# Minibinder variants against a gammaproteobacterial transcriptional regulator

Target, a transcriptional regulator from Gammaproteobacteria (possibly a single domain): MVVVIDGLSQLEYDRTKPLPHKQQLALDRMDLKMDQGIQLPAGRQDSPNSLQRAQFVALQLIQAVEDGNEPMAAATCAYLAERIPELQQIMAEHKPTGMHLDLVFDRPFMNEMKIEFFDPSGAQ

Starting minibinder, 85 residues: SLAEIFLEFFEAFGVRPSRRKRRRRRRRLDEAARRDRRGGRGGTRREREFEALVRYFYTLRDRSGPGLFDLIIEIFREFFDEMNR

The predicted pose of the binder on its target:
């Protein structure tokens, strides 16, 4: 998994290396914290699903990378890579209207990106 | 150095900074640690630099608002204590 900001790679996560037990527990603690509810731009979520958690964590990851908050960047990056095995890239782009964040899932085979508008009719 | 502590923390989480960003991150961390030279009470140089860097991270907290910050700093302190044992 790769974190990309304005077209530049920032962080990489190696899924081939097992995450040590202590770090696995740290990710579980992050989930326990989010079980209490999270604040998203669209509003508060008292019972966040895995996609909502991913959005919440990814926003903090991008902020942490830009601010040089290294502990935040490491833990949030690992969380996303471990909780979302098919996630290939986290892309942030700064536009005049604000920051745009994309979660990019695999390539052709998995067909990234949530597809909702990629094949809306289904090529049935 | 503090950069080594962060590289070990990143490695423990399976995360690796890009080569170009690693150099910039190291320089930023070293500057933050030096900026708070007055924090030298007791403890080793490594412990004093760690505390200076945690103070630096708390200055960044106000930008993030409520989130995972306090928990992740606690995890980082536990990691440092284990390594500094």
């Amino acid at each position: 998994m790769v974190v990309v900001i304005d077209g530049l790679s920032q962080l990489e996560y190696d899924r081939t290396k097992p995450l040590p037990h202590k770090q696995q527990l740290a990710l579980d603690r992050m989930d326990l914290k989010m079980d209490q509810g999270i604040q998203l731009p669209a509003g508060r979520q008292d019972s966040p699903n895995s996609l909502q958690r991913a959005q919440f964590v990814a926003l903090q990851l991008i902020q942490a990378v830009e601010d040089g908050n290294e502990p935040m960047a490491a833990a949030t990056c690992a969380y996303l890579a471990e909780r979302i095995p098919e996630l290939q890239q986290i892309m942030a782009e700064h536009k005049p209207t604000g920051m745009h964040l994309d979660l990019v899932f695999d390539r052709p085979f998995m067909n990234e990106m949530k597809i909702e508008f990629f094949d809306p009719s289904g090529a049935q | 150095s503090l950069a080594e502590i962060f590289l070990e923390f990143f490695e423990a989480f399976g995360v690796r900074p890009s080569r170009r960003k690693r150099r910039r991150r190291r320089r930023r961390l070293d500057e933050a640690a030096r900026r708070d030279r007055r924090g030298g009470r007791g403890g080793t140089r490594r412990e004093r630099e760690f505390e200076a860097l945690v103070r630096y991270f708390y200055t960044l907290r106000d930008r993030s608002g409520p989130g995972l910050f306090d928990l992740i700093i606690e995890i980082f302190r536990e990691f440092f204590d284990e390594m500094n044992r």

The site centers on the target helix spanning E70 to A78. Binder helices 1 and 4 cover it and the neighboring target helix, K22 to K33, while binder helices 2 and 3 meet the region around target D67 to E70. A short binder strand pairs with target Q10 to E12.

All structures and outcomes here are computed estimates of the interface, and none has been checked by experiment. Each mutant is made from, and compared with, the best design so far, called the incumbent. Residues belong to the binder unless marked as the target's.

1. V15K changes a loop valine nestled among target L11, Y13, A74, C77 and A78. The predicted effect is strongly negative. No reliable bound arrangement emerges, probably because a charged lysine cannot be buried in this nonpolar pocket. V15 stays.

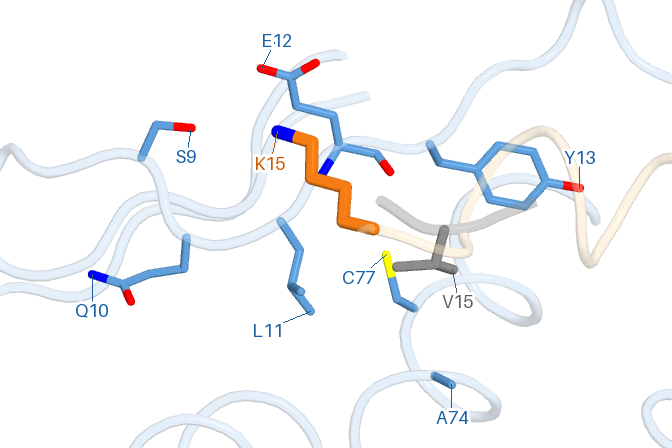
V15K overlaid on the earlier pose near target L11, Y13, A74 and C77, with the old side chain gray, the new one orange and target residues blue. Dashes in these pictures mark polar contacts in a single prediction; a bond that most other predictions lack is treated as absent in the text.

2. G14F replaces a loop glycine that shares a backbone hydrogen bond with target D14. Predicted affinity decreases sharply, and G14 stays. The mutant cannot be placed with confidence; the loop may need a backbone shape that glycine adopts easily, or lack room for a ring.

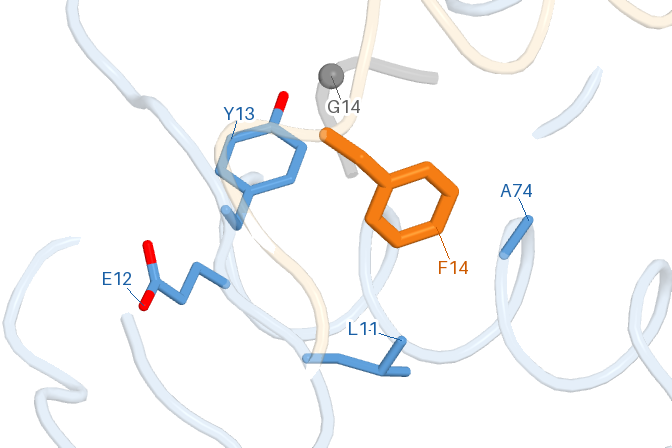
G14F overlaid on the earlier pose, with target L11, E12, Y13 and A74.

3. G65D alters a loop residue with no lasting target contact. The mutant is far superior by the score and becomes the incumbent. D65 rests against target F56, and its backbone takes over from that of L68 in hydrogen bonding to target Q60. The gain may reflect a better seated loop more than the added charge.

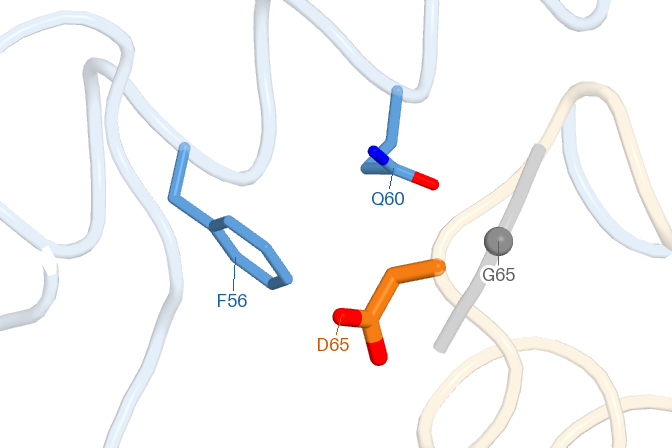
G65D with target F56 and Q60, the old binder overlaid on the new pose.

4. R63Y replaces a helix 3 arginine that touches target Q63 and forms a salt bridge with target D67. Predicted affinity decreases greatly, so R63 is retained. Tyrosine keeps neither contact, suggesting that the charge pair helps secure this edge.

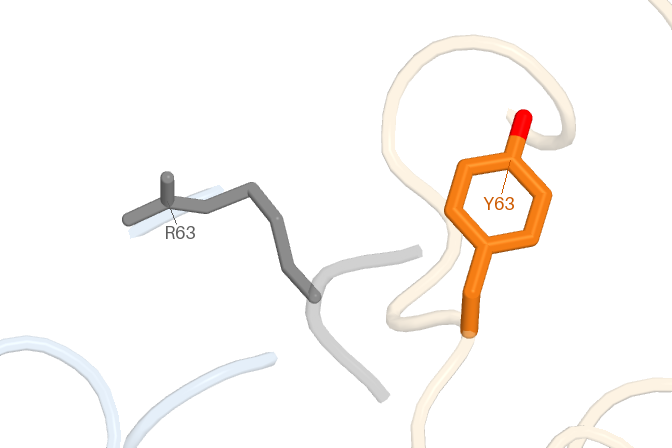
R63Y, the old binder overlaid on the new pose.

5. F13I, S18A and Y56Q come together. In helix 1, F13 contacts target Q23, A26, A75 and A78; strand residue S18 hydrogen bonds to target S9 and Q10; Y56 in helix 3 grazes target D67 and G68. The mutant is far inferior by the score and is dropped. I13 reaches only target Q23 and A74, A18 loses the bond to the target S9 backbone, and Q56 makes no stable contact. Thinner packing and the lost bond could both contribute.

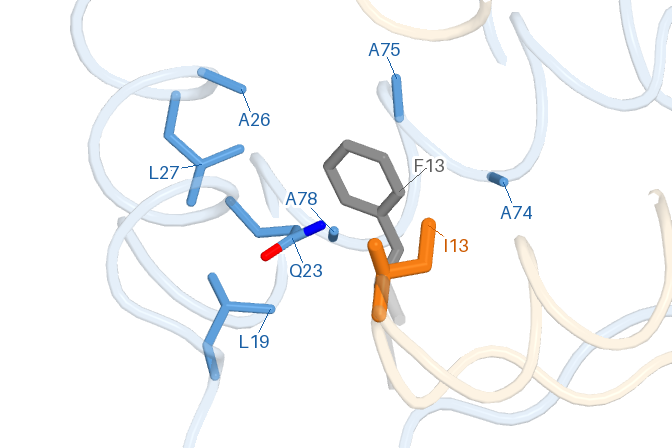
F13I with target Q23, A26, A74, A75 and A78.

6. L68F enlarges a helix 4 residue lying against target M30, F56, Q60 and M72. The predicted effect is negative, and L68 stays. The ring keeps those partners and adds target M34, so lost packing is no explanation. Crowding is possible, as is repulsion where R16 now approaches target K17.

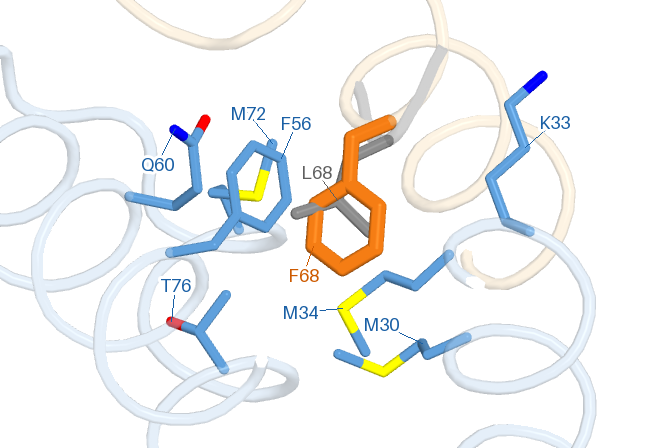
L68F with target M30, M34, F56, Q60 and M72.

7. F6A, F10Y and F79W are combined. In helix 1, F6 touches target E70 and F10 touches target E70 and A74; F79 in helix 4 brushes target Q23. Predicted affinity increases, and all three changes carry forward. Y10 adds target L11 and A73, while A6 and W79 make only marginal contact. Broader packing by tyrosine is a plausible cause, though no mutant isolates it.

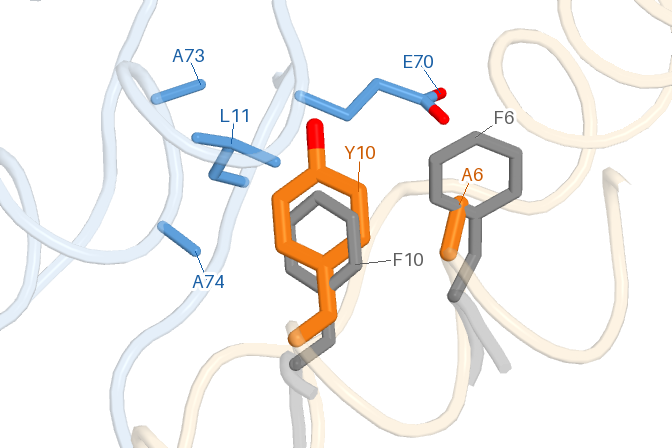
F10Y and F6A with target L11, E70, A73 and A74.

8. L68I reshapes the leucine that meets target M30, F56, Q60 and M72. The predicted effect is neutral, and the incumbent stands. Isoleucine keeps target F56 and M72 and picks up target K33. An aliphatic group of the same size apparently suffices.

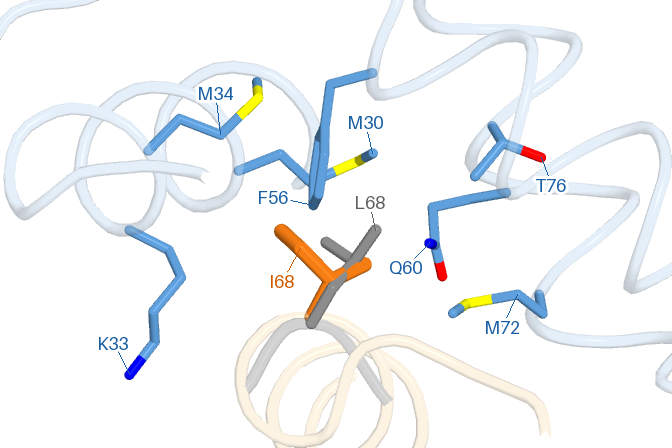
L68I with target M30, K33, F56, Q60 and M72.

9. R20E reverses a helix 2 charge in glancing contact with target L8 and P120. Predicted affinity is about the same, so R20 remains. Glutamate finds no steady partner, consistent with a peripheral position.

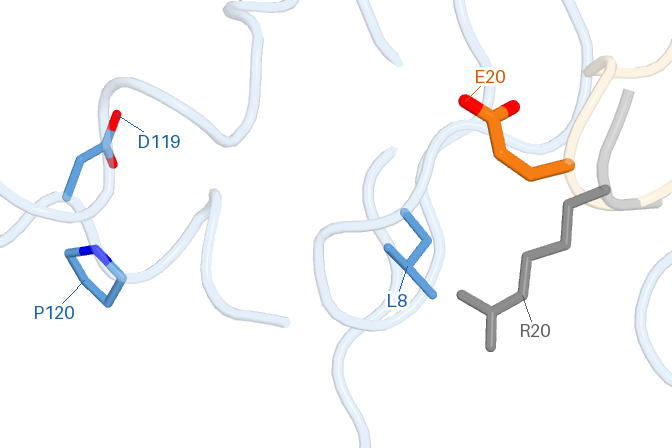
R20E with target L8, D119 and P120.

10. R25I replaces a helix 2 arginine that lies against target E70 and forms a salt bridge with it. The predicted effect is positive, making this the incumbent. I25 keeps the packing, while target E70 gains a salt bridge from K21 and a hydrogen bond from Y10. This rearrangement may outweigh the loss of the old bridge and of the G14 backbone bond to target D14.

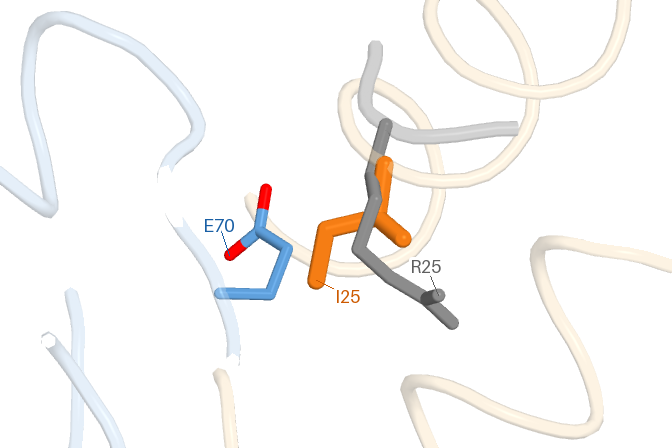
R25I with target E70.

11. K21L, Y56D and L60F span helices 2 and 3. K21 bonds to target E70 and the target V65 backbone, Y56 skims target D67 and G68, and L60 touches target N69. The mutant is about level by the score and is not kept. L21 moves to target Q10 and L11, D56 has no steady partner, and F60 adds target D67 and G68. New packing may offset the lost polar bonds.

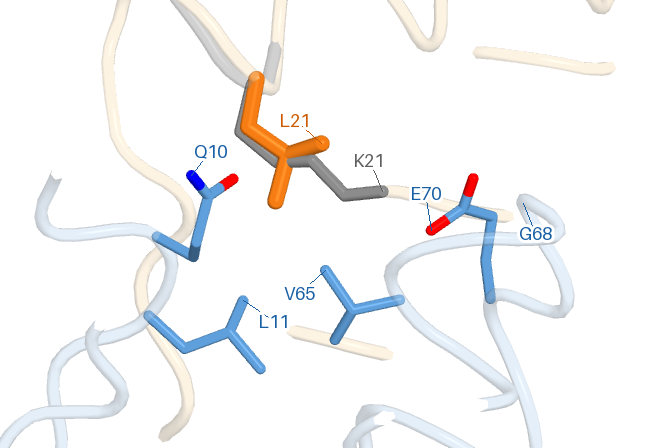
K21L with target Q10, L11, V65 and E70.

12. F13I, D65T and F69Y are combined. F13 spans target Q23, A26, A74, A75 and A78, D65 engages target F56 and Q60, and F69 in helix 4 touches target M72. Predicted affinity decreases, and the incumbent holds. I13 retains only target A74, T65 disengages, and Y69 keeps its contact. Positions 13 and 65 are the likelier causes, but their effects cannot be separated.

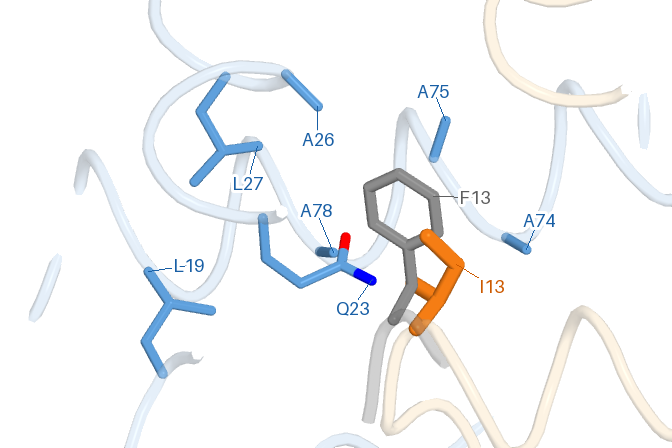
F13I with target Q23, A26, A74, A75 and A78.

13. G67D adds a side chain in helix 4, where glycine scarcely reaches target K33. Predicted affinity is essentially unchanged, and G67 stays. The aspartate leans on that lysine without forming a salt bridge, perhaps too weak an interaction to matter.

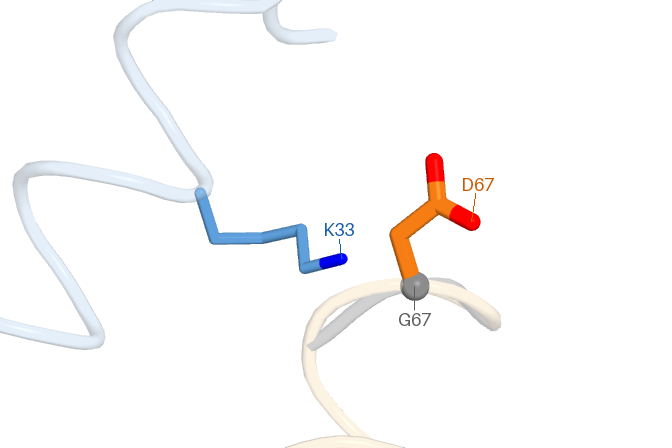
G67D with target K33.

14. F69H changes the ring resting on target M72. The predicted effect is neutral, leaving F69 in place. Histidine preserves the contact and hydrogen bonds to target N69, a gain that may be cancelled by the cost of burying a more polar ring.

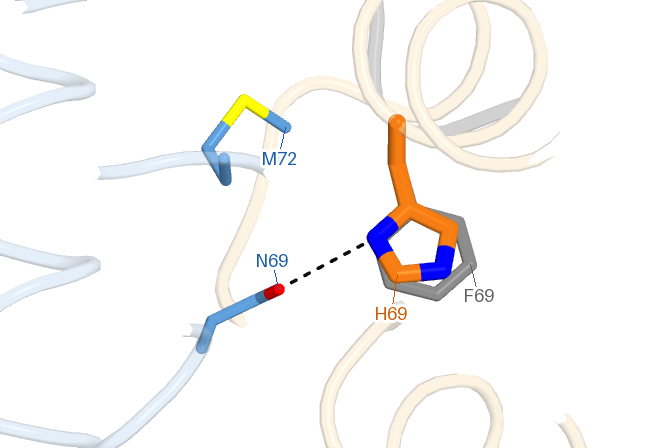
F69H with target N69 and M72.

15. F76M replaces a helix 4 ring lying on target P71. By the score the two designs are comparable, and F76 stays. Methionine covers the same proline, so a nonpolar side chain seems enough.

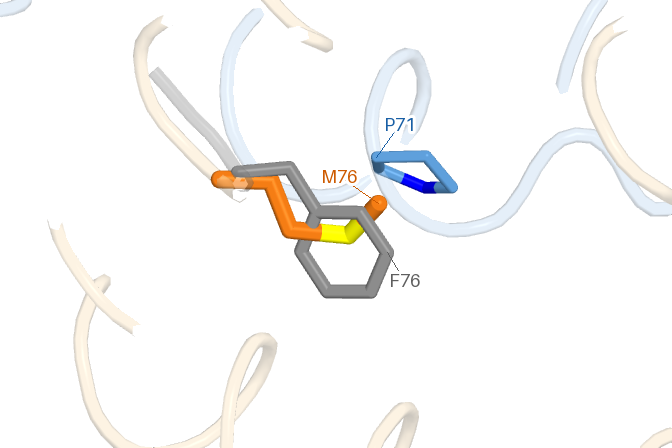
F76M with target P71.

16. F13M, R28H and L71E come together. F13 contacts target Q23, A26, A74, A75 and A78; R28 in helix 2 bonds to the target E66 backbone; L71 in helix 4 meets target R29, M30 and K33. Predicted affinity holds steady, and none is adopted. M13 keeps all but target A26, H28 loses contact, and E71 trades target M30 for a salt bridge with target R29. Methionine appears to mimic the ring's reach better than isoleucine, although the accompanying changes could mask a cost.

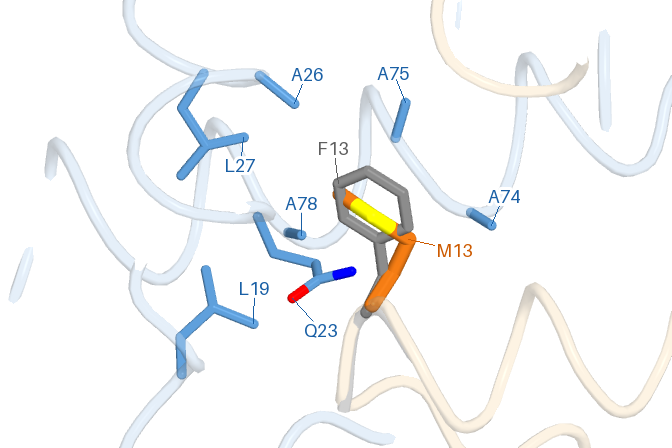
F13M with target Q23, A26, A74, A75 and A78.

17. K21I removes the lysine bonded to target E70 and the target V65 backbone. The predicted effect is negligible, and K21 stays. I21 settles against target Q10 while R24 takes over both bonds, which probably cushions the change.

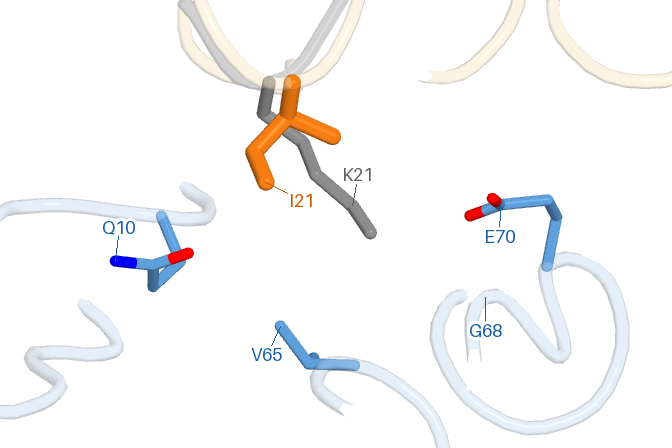
K21I with target Q10, V65, G68 and E70.

18. L60F, F69Y and R77D are combined. L60 touches target N69, F69 touches target M72, and R77 in helix 4 has no regular target partner. The mutant roughly ties by the score and is not carried forward. F60 spreads onto target D67 and G68, Y69 keeps its contact, and D77 stays free. The contacts do not clearly explain why the extra packing brings no gain.

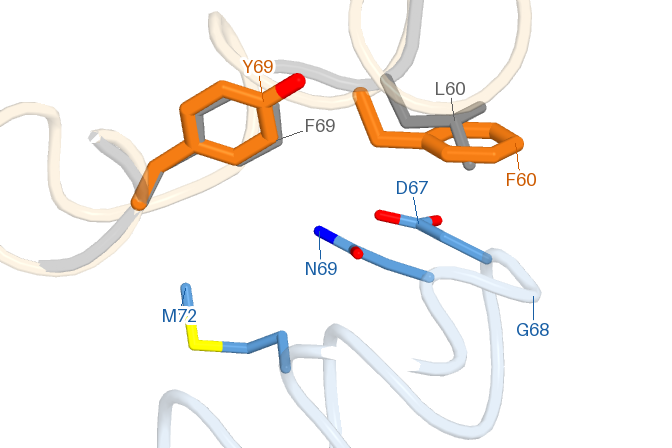
L60F and F69Y with target D67, G68, N69 and M72.

The best design overall is mutant 10, which carries F6A, F10Y, R25I, G65D and F79W. It is far superior to the start by the score, and its interface is predicted with confidence.

Final sequence: SLAEIALEFYEAFGVRPSRRKRRRIRRRLDEAARRDRRGGRGGTRREREFEALVRYFYTLRDRSDPGLFDLIIEIFREWFDEMNR

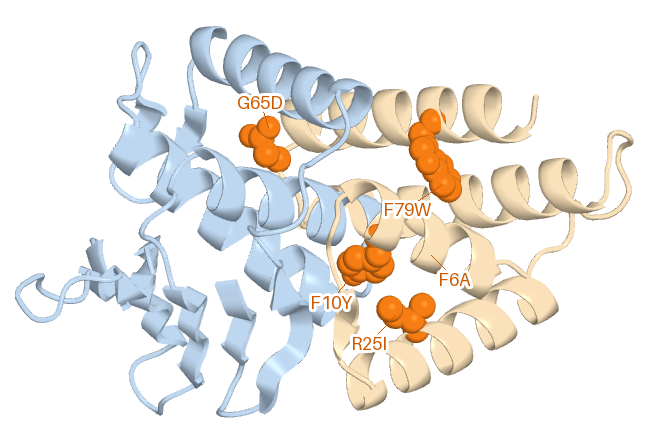
The final complex, with the target pale blue, the binder pale orange and side chains that differ from the start as orange spheres.

The predictions favor a nonpolar core over the target's alanine-rich helix. That means a compact hydrophobic residue at 15, glycine at 14, and a side chain at 13 long enough to reach target A75 and A78, such as phenylalanine or possibly methionine. Beside target F56, they favor aspartate at 65 and leucine or isoleucine at 68.

At the rim, they favor arginine at 63 facing target D67, and isoleucine at 25 against target E70, with Y10 and a nearby basic residue supplying that glutamate's polar partners. Positions 20, 21, 67, 69 and 76 tolerate the substitutions tried. The changes to avoid are lysine at 15, phenylalanine at 14 or 68, and tyrosine at 63. Isoleucine at 13, alanine at 18 and threonine at 65 are also suspect, though they appear only in combinations.